Q: A tryptophan near the start of the target lies under a nanobody's CDR2 loop. What are the two proteins?

A: The target is a BspA family leucine-rich repeat surface protein from an unclassified Campylobacter, possibly just one domain. All structures and binding outcomes here are predictions, with no measurements behind them.

Q: Here is the target: MNTWDTGNVHDMSAMFYDCYSLNKKILFDTKNVKTMRNMFVDCRSFNQKLSFNTKNVEDFSGMFSGCKSLNQTFDFDMSSAKK

And the starting nanobody, numbered sequentially rather than by an antibody scheme: QVQLVESGGGLVQAGGSLRLSCGASGTSSNIKVMGWYRQASGKQRELVASISSAGLPVYADSVKGRFTISRDNAKNTVYLQMNSLKPEDTAVYYCKAIIRGDGGFTRYWGQGTQVTVSS

Folding the sequences together gives this model.
């Protein structure tokens, strides 16, 4: 998953929705992503830092809803956020 | 009404292959994610593979290198090519779709198809 060429991806919404056991570092190139809405919904085991470039992300709604194990602080650039 | 219909399950000998298909009907909305989960007897349902509308796949470690997920966005159909099957792969396989509606994203499940891998 971390070896994929994601540099042209604009939409990562719901990408990991219901990935209950996911707990790996995710190192996507997110420079062109416009939405991360619900990206990690119900990733119940997820507790990794994310280093996403979020400058162009407009929608973060529900990104970590249901991430019951998550205990990280994220320093996302929210300058383009509309939600 | 949204319906997910799985096909392609069955009985196969270890080392064999099966191809599962799941078609989604009853929606004109973009399907954000399609995927496959499985539940073996006495176990919790687990992710097998999922694929986003951008074509980005996620695989469980137990199937990586043996299973391949793909989707045909024009047909709203997801496929799971299962190669080098093992008895451990025996389970009911469920199709899942995440669909954007007016009030957010809604999760839909298929009825399941049995895959049985004999030793």
């Amino acid at each position: 998953m971390n070896t994929w060429d994601t540099g042209n991806v604009h939409d990562m919404s719901a990408m990991f929705y219901d990935c209950y056991s996911l707990n790996k570092k995710i190192l996507f190139d997110t420079k062109n992503v416009k939405t991360m809405r619900n990206m990690f919904v119900d990733c119940r085991s997820f507790n990794q830092k994310l280093s996403f470039n979020t400058k162009n992300v407009e929608d973060f709604s529900g990104m970590f809803s249901g991430c019951k194990s998550l205990n990280q602080t994220f320093d996302f650039d929210m300058s383009s956020a509309k939600k | 009404q949204v319906q997910l219909v799985e096909s392609g399950g069955g009985l196969v000998q270890a080392g064999g292959s099966l191809r599962l298909s799941c078609g989604a009907s009853g929606t004109s909305s973009n399907i954000k994610v399609m995927g496959w989960y499985r539940q073996a007897s006495g176990k919790q349902r687990e992710l097998v593979a999922s694929i986003s509308s951008a074509g980005l796949p996620v695989y469980a470690d137990s199937v990586k290198g043996r299973f391949t997920i793909s989707r045909d966005n024009a047909k709203n159909t997801v496929y799971l090519q299962m190669n080098s099957l093992k008895p451990e792969d025996t389970a009911v396989y469920y199709c899942k779709a995440i669909i954007r509606g007016d009030g957010g994203f809604t999760r839909y499940w298929g009825q399941g198809t049995q895959v049985t891998v004999s030793s």

Each trial edits the template, the best binder so far. Is predicted binding lost with F to Y at position 105?

A: No, it's preserved. This CDR3 ring still rests against the target's S13, A14 and R37, trading contact with Y17 and N38 for a hydrogen bond to S13. The exchange seems even, and the template keeps F105.

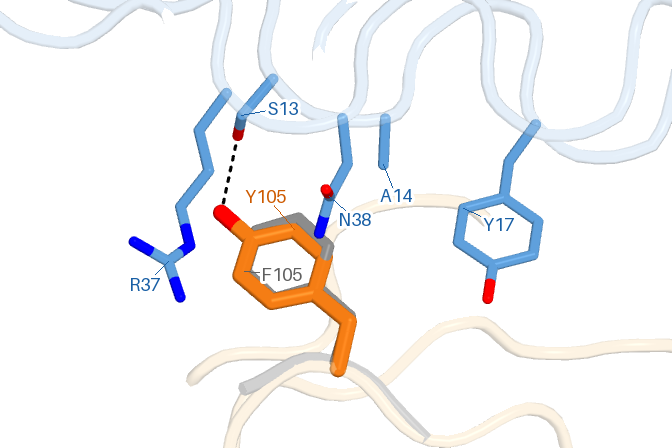
F to Y at position 105 near target S13, Y17 and R37, with the old side chain gray, the new orange and target residues blue. Only one of the repeated predictions is pictured each time, with dashes for its possible hydrogen bonds; the text follows the consensus of the predictions, so the two can differ.

Q: Would S to N at position 52, L to H at 56, K to F at 96 and F to T at 105 help or hurt?

A: Hurt, the predictions say, so they are dropped. No reliable pose emerges. The edits remove binder L56 from the target's greasy W4, V9 and M15, K96's salt bridge to target D18, and the ring at 105. Any of these could matter.

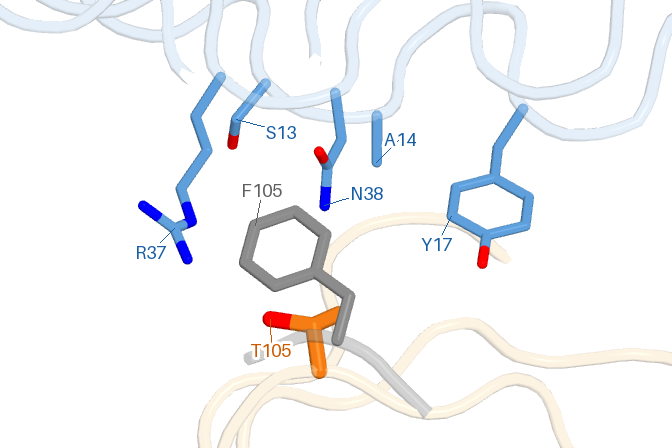
F to T at position 105, overlaid on the earlier pose, near target A14, Y17 and R37.

Q: How do G to D at position 103 and R to S at 107 affect recognition?

A: Predicted recognition suffers, and the template stays. Binder G103 has no steady contact, while R107 pairs with the target's D18 and D42. Serine cannot form those salt bridges, but the variant's placement is too uncertain to assign blame.

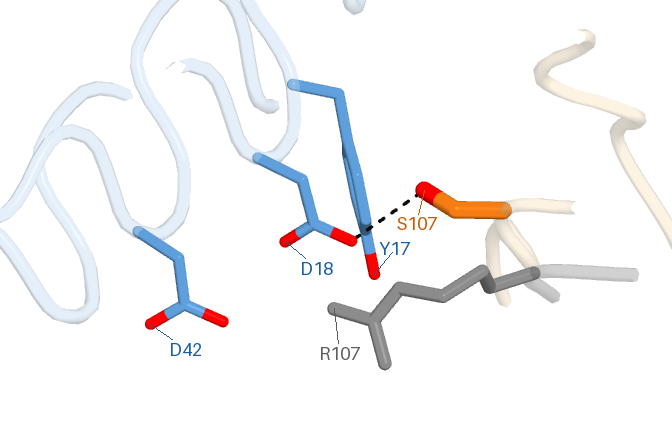
R to S at position 107, with target Y17, D18 and D42.

Q: Might A to R at position 54 with K to H at 96 bind more poorly?

A: Yes, poorer binding is expected, so neither is kept. Binder A54 only grazes the target's V9 and D11. Histidine, shorter than lysine and mostly neutral, may lose K96's hold on target D18, though no dependable pose confirms this.

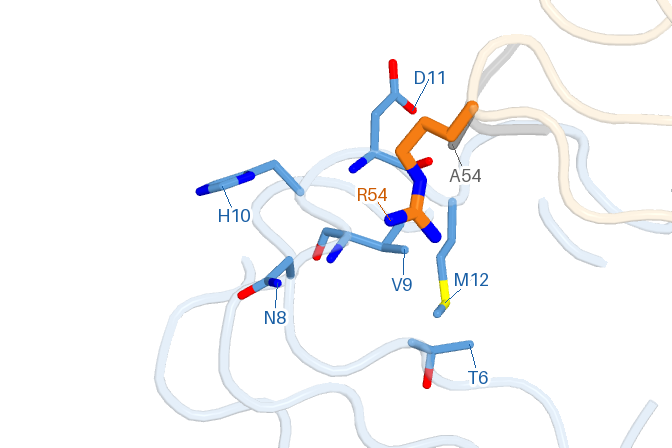
A to R at position 54, overlaid on the earlier pose, near target V9 and D11.

Q: Where does G to R at position 104 with R to S at 107 rank?

A: Below the template in predicted binding, so it is set aside. Binder G104 lies near the target's R37, where another positive charge might be unwelcome, and R107's salt bridges go too. The pose is again unresolved.

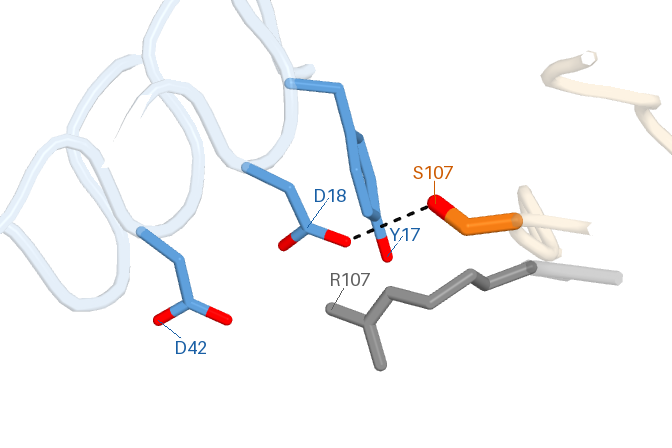
R to S at position 107, beside target D18 and D42.

Q: Do K to H at position 32 and L to W at 56 leave binding unchanged?

A: No, predicted binding goes up, and this becomes the template. In CDR1, H32 swaps a salt bridge to target D11 for hydrogen bonds to S13. In CDR2, W56 keeps leucine's contacts with the target's W4, T6, V9 and M15 and also reaches M12 and F28. The larger ring plausibly fills this hydrophobic patch better, though neither edit is tested alone.

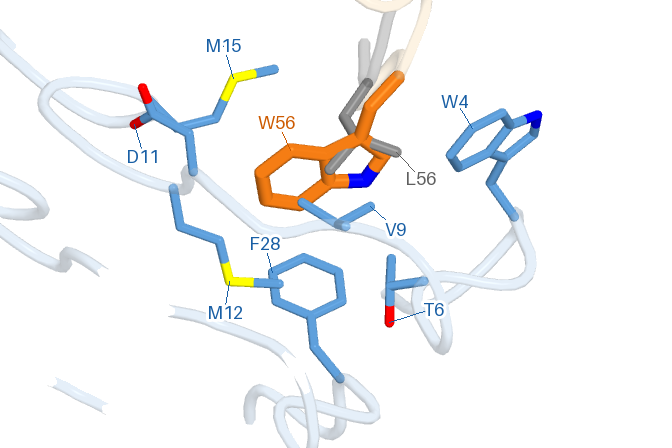
L to W at position 56, among target W4, V9, M12, M15 and F28.

Q: Is binding lost with Y to I at position 59 and R to S at 107?

A: No, the predictions show a gain, and both carry forward. Binder Y59 only brushes target M1, whereas I59 makes a backbone-to-backbone hydrogen bond with N2. S107 replaces the salt bridge to target D18 with a hydrogen bond, and framework Q44 and R45 pick up target S21. Arginine at 107 thus looks dispensable here.

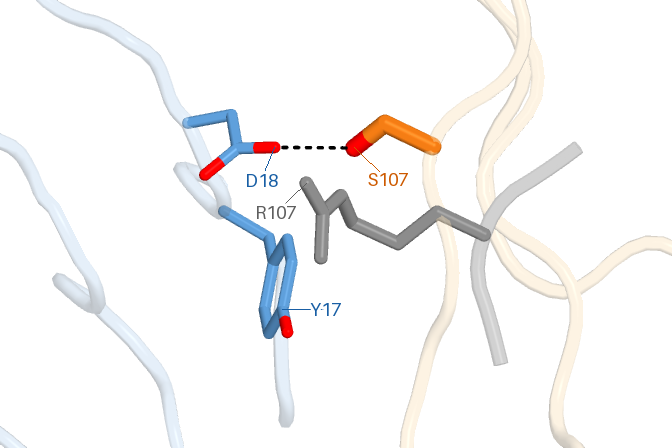
R to S at position 107, with target Y17 and D18.

Q: Would H to R at position 32 and S to I at 52 help or hurt?

A: Hurt badly, by prediction, so the template stands. No trustworthy pose remains. Arginine may not reproduce H32's bonds to target S13, and isoleucine may crowd the spot where S52 skims target M15.

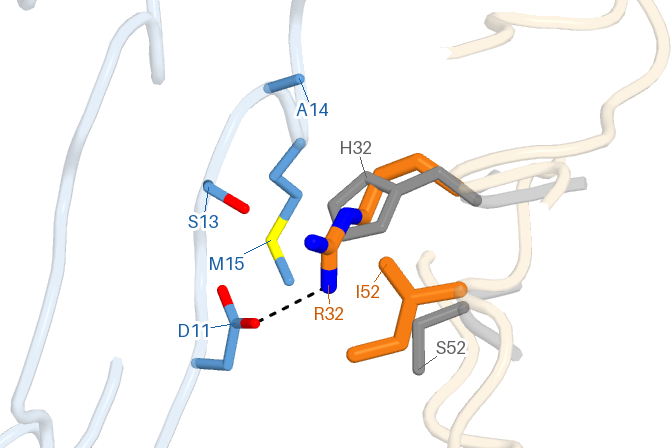
H to R at position 32 and S to I at 52, near target D11, S13 and M15.

Q: What happens to recognition with S to F at position 52, W to V at 56, V to H at 58 and F to Q at 105?

A: Predicted recognition suffers greatly, and all are discarded. The binder shifts. F52 takes over the target's V9 and M12 from the shrunken residue 56, while H58 leaves the target's M1, M15, F16 and F28 for C19 and L22. Q105 bonds to target S13 but gives up A14, Y17 and N38. Disrupted hydrophobic packing is a likely cause.

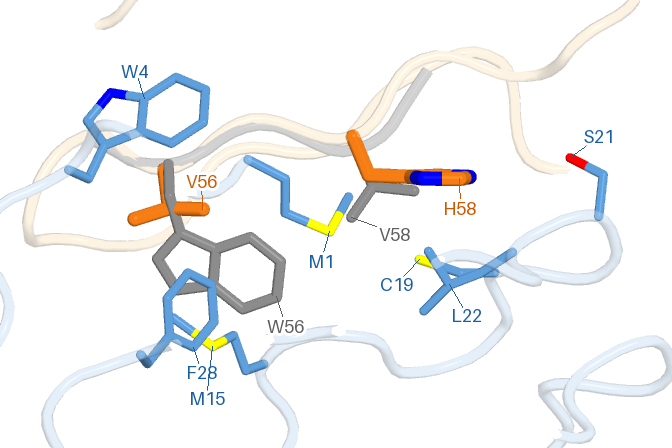
W to V at position 56 and V to H at 58, with the old binder overlaid on the new pose, near target W4, M15, C19 and F28.

Q: Might P to F at position 57 bind more poorly?

A: No, it should bind better, and it joins the template. Both residues lie against the target's W4 and hydrogen-bond through their backbone to T3. The unchanged contacts don't explain the gain, though an aromatic ring may suit tryptophan better.

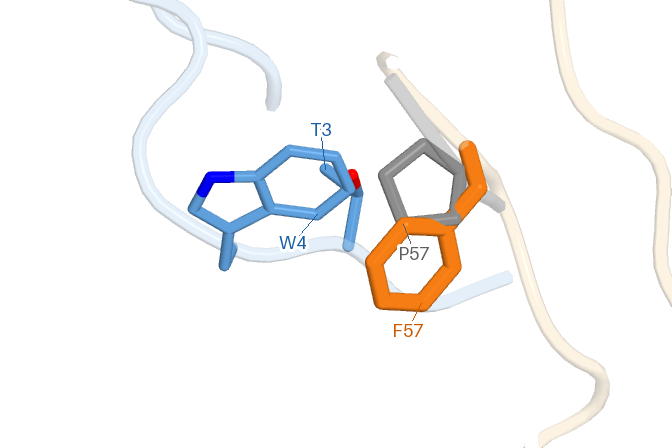
P to F at position 57, with target T3 and W4.

Q: How does S to D at position 52 with I to H at 59 rank?

A: Below the template in predicted binding, so neither stays. H59 loses the backbone bond and packing with target N2. D52 sits near the target's D11, where like charges may repel.

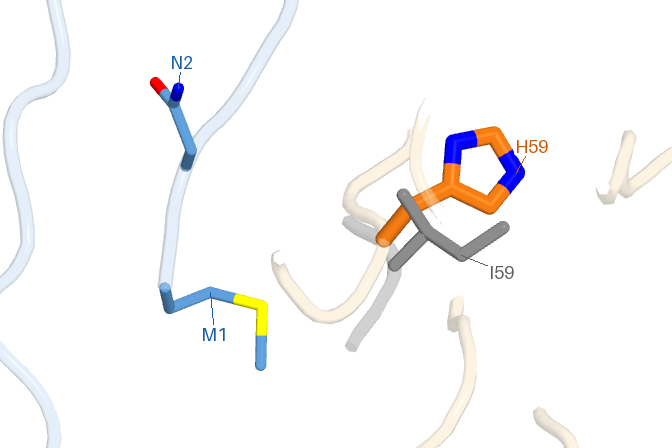
I to H at position 59, with target M1 and N2.

Q: Do S to E at position 53, I to V at 98, G to D at 103 and T to S at 106 leave binding unchanged?

A: No, computed binding goes up, and all enter the template. V98 still touches target Y17, S106 just grazes it, E53 has no steady partner, and D103 loses glycine's backbone bond to target R37. These contacts offer no clear explanation.

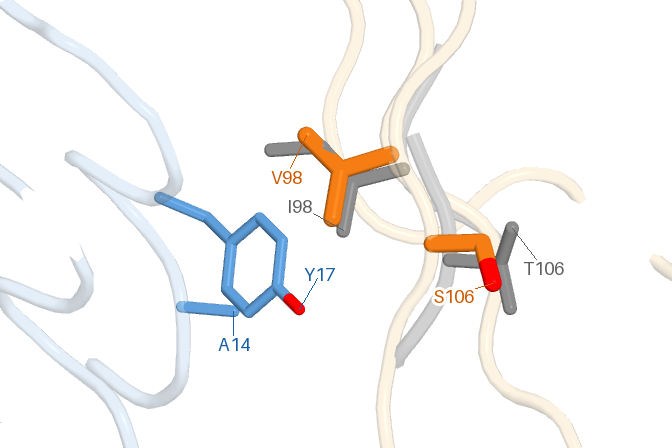
I to V at position 98 and T to S at 106, near target A14 and Y17.

Q: Is binding lost with I to V at position 99?

A: No, it's predicted to hold, and the template keeps I99. Neither residue steadily touches the target, although contacts from binder I59 and K64 to target N2 slip.

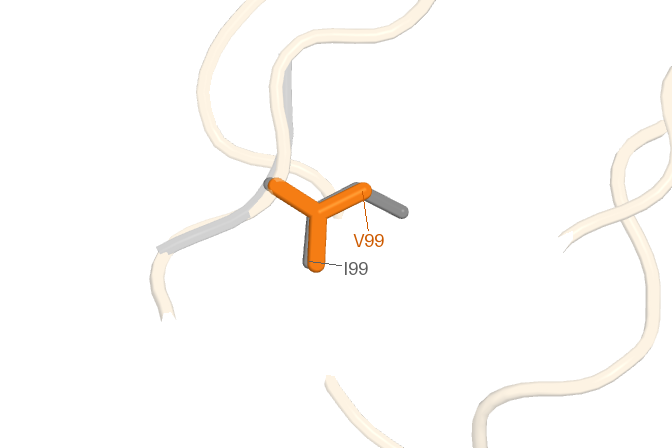
I to V at position 99, with no target residue close enough to draw.

Q: Would I to G at position 59 and F to I at 105 help or hurt?

A: Hurt, by a large predicted margin, so both are dropped. G59 keeps the backbone bond to target N2 but loses the packing, and binder K64 lets go of N2 too. I105 retains target Y17 but not A14 or N38. Backbone bonds apparently cannot replace side-chain coverage.

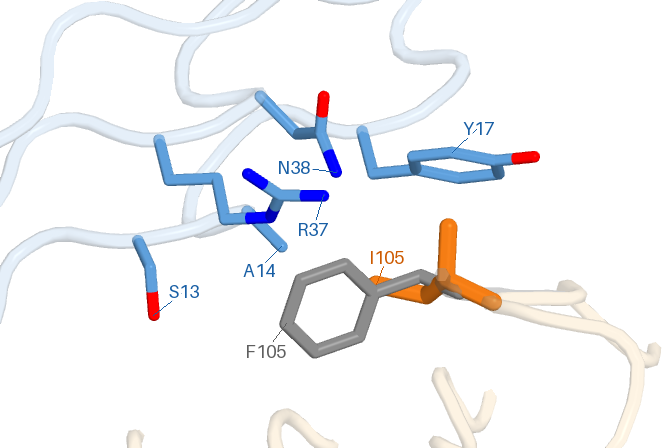
F to I at position 105, near target A14, Y17 and N38.

Q: How do F to D at position 105 and S to K at 107 affect recognition?

A: Predicted recognition falls sharply, and the template stays. D105 forms a salt bridge with target R37 and a hydrogen bond with N38, while K107 pairs with target D18. But the ring's packing disappears, as do framework contacts with target S21 and M1. Exposed charge pairs probably repay too little.

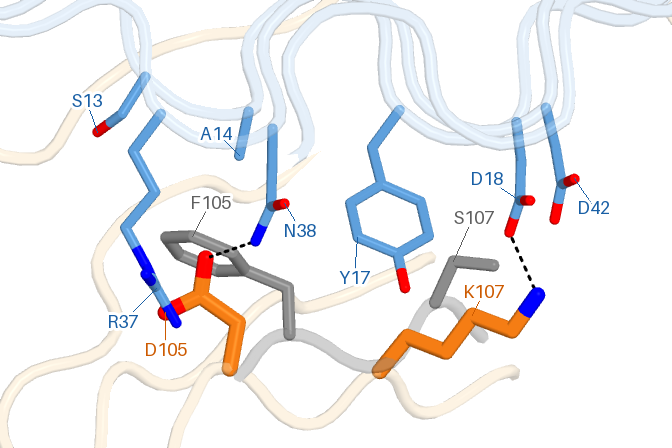
F to D at position 105 and S to K at 107, near target Y17, D18, R37 and N38.

Q: Might I to V at position 31 bind more poorly?

A: No, predicted binding is similar, and I31 stays. This CDR1 position has no lasting target contact either way, though binder K64's hydrogen bond to target N2 lapses.

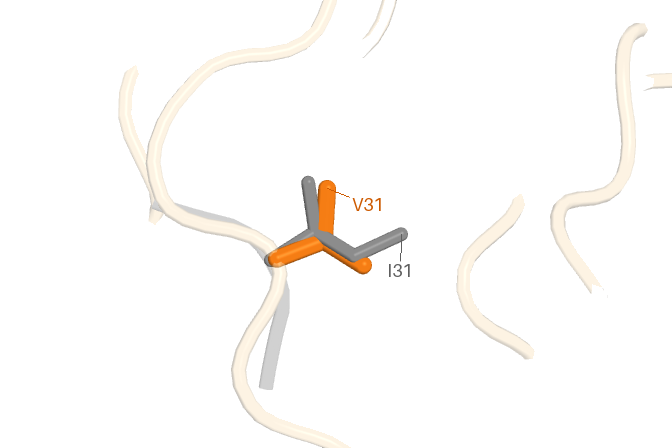
I to V at position 31, with no target residue close enough to draw.

Q: Which design is best overall?

A: The last template, carrying H32, E53, W56, F57, I59, V98, D103, S106 and S107. It is predicted to bind far better than the start, with moderate confidence in the interface.

Its sequence is: QVQLVESGGGLVQAGGSLRLSCGASGTSSNIHVMGWYRQASGKQRELVASISEAGWFVIADSVKGRFTISRDNAKNTVYLQMNSLKPEDTAVYYCKAVIRGDDGFSSYWGQGTQVTVSS

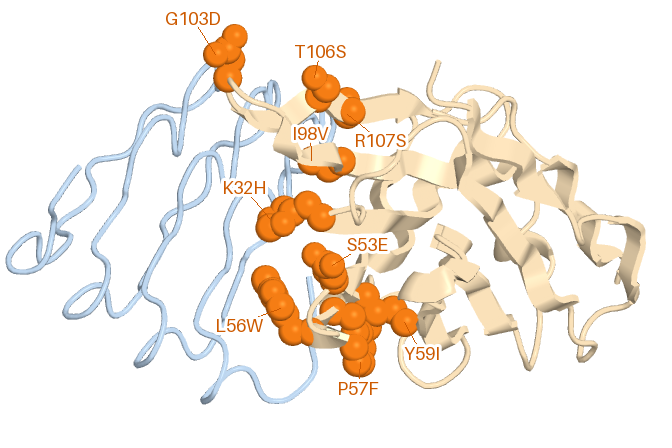
The final complex, target pale blue and binder pale orange, with side chains that differ from the start as orange spheres.

Q: What does this target want from a binder?

A: The predictions favor a hydrophobic CDR2: W56 against the target's V9, M12, M15 and F28, F57 on W4, V58 on F16, and I59 along N2. They favor an aromatic ring at binder position 105, beside target A14 and Y17. Polar support comes from H32 bonding to target S13, K96 to the backbone of Y17 and D18, and S107 to D18.

They argue against shrinking 56, removing the ring at 105, or replacing S52 or K96, though those edits only appear in combinations. Added salt bridges look like a poor trade for lost packing.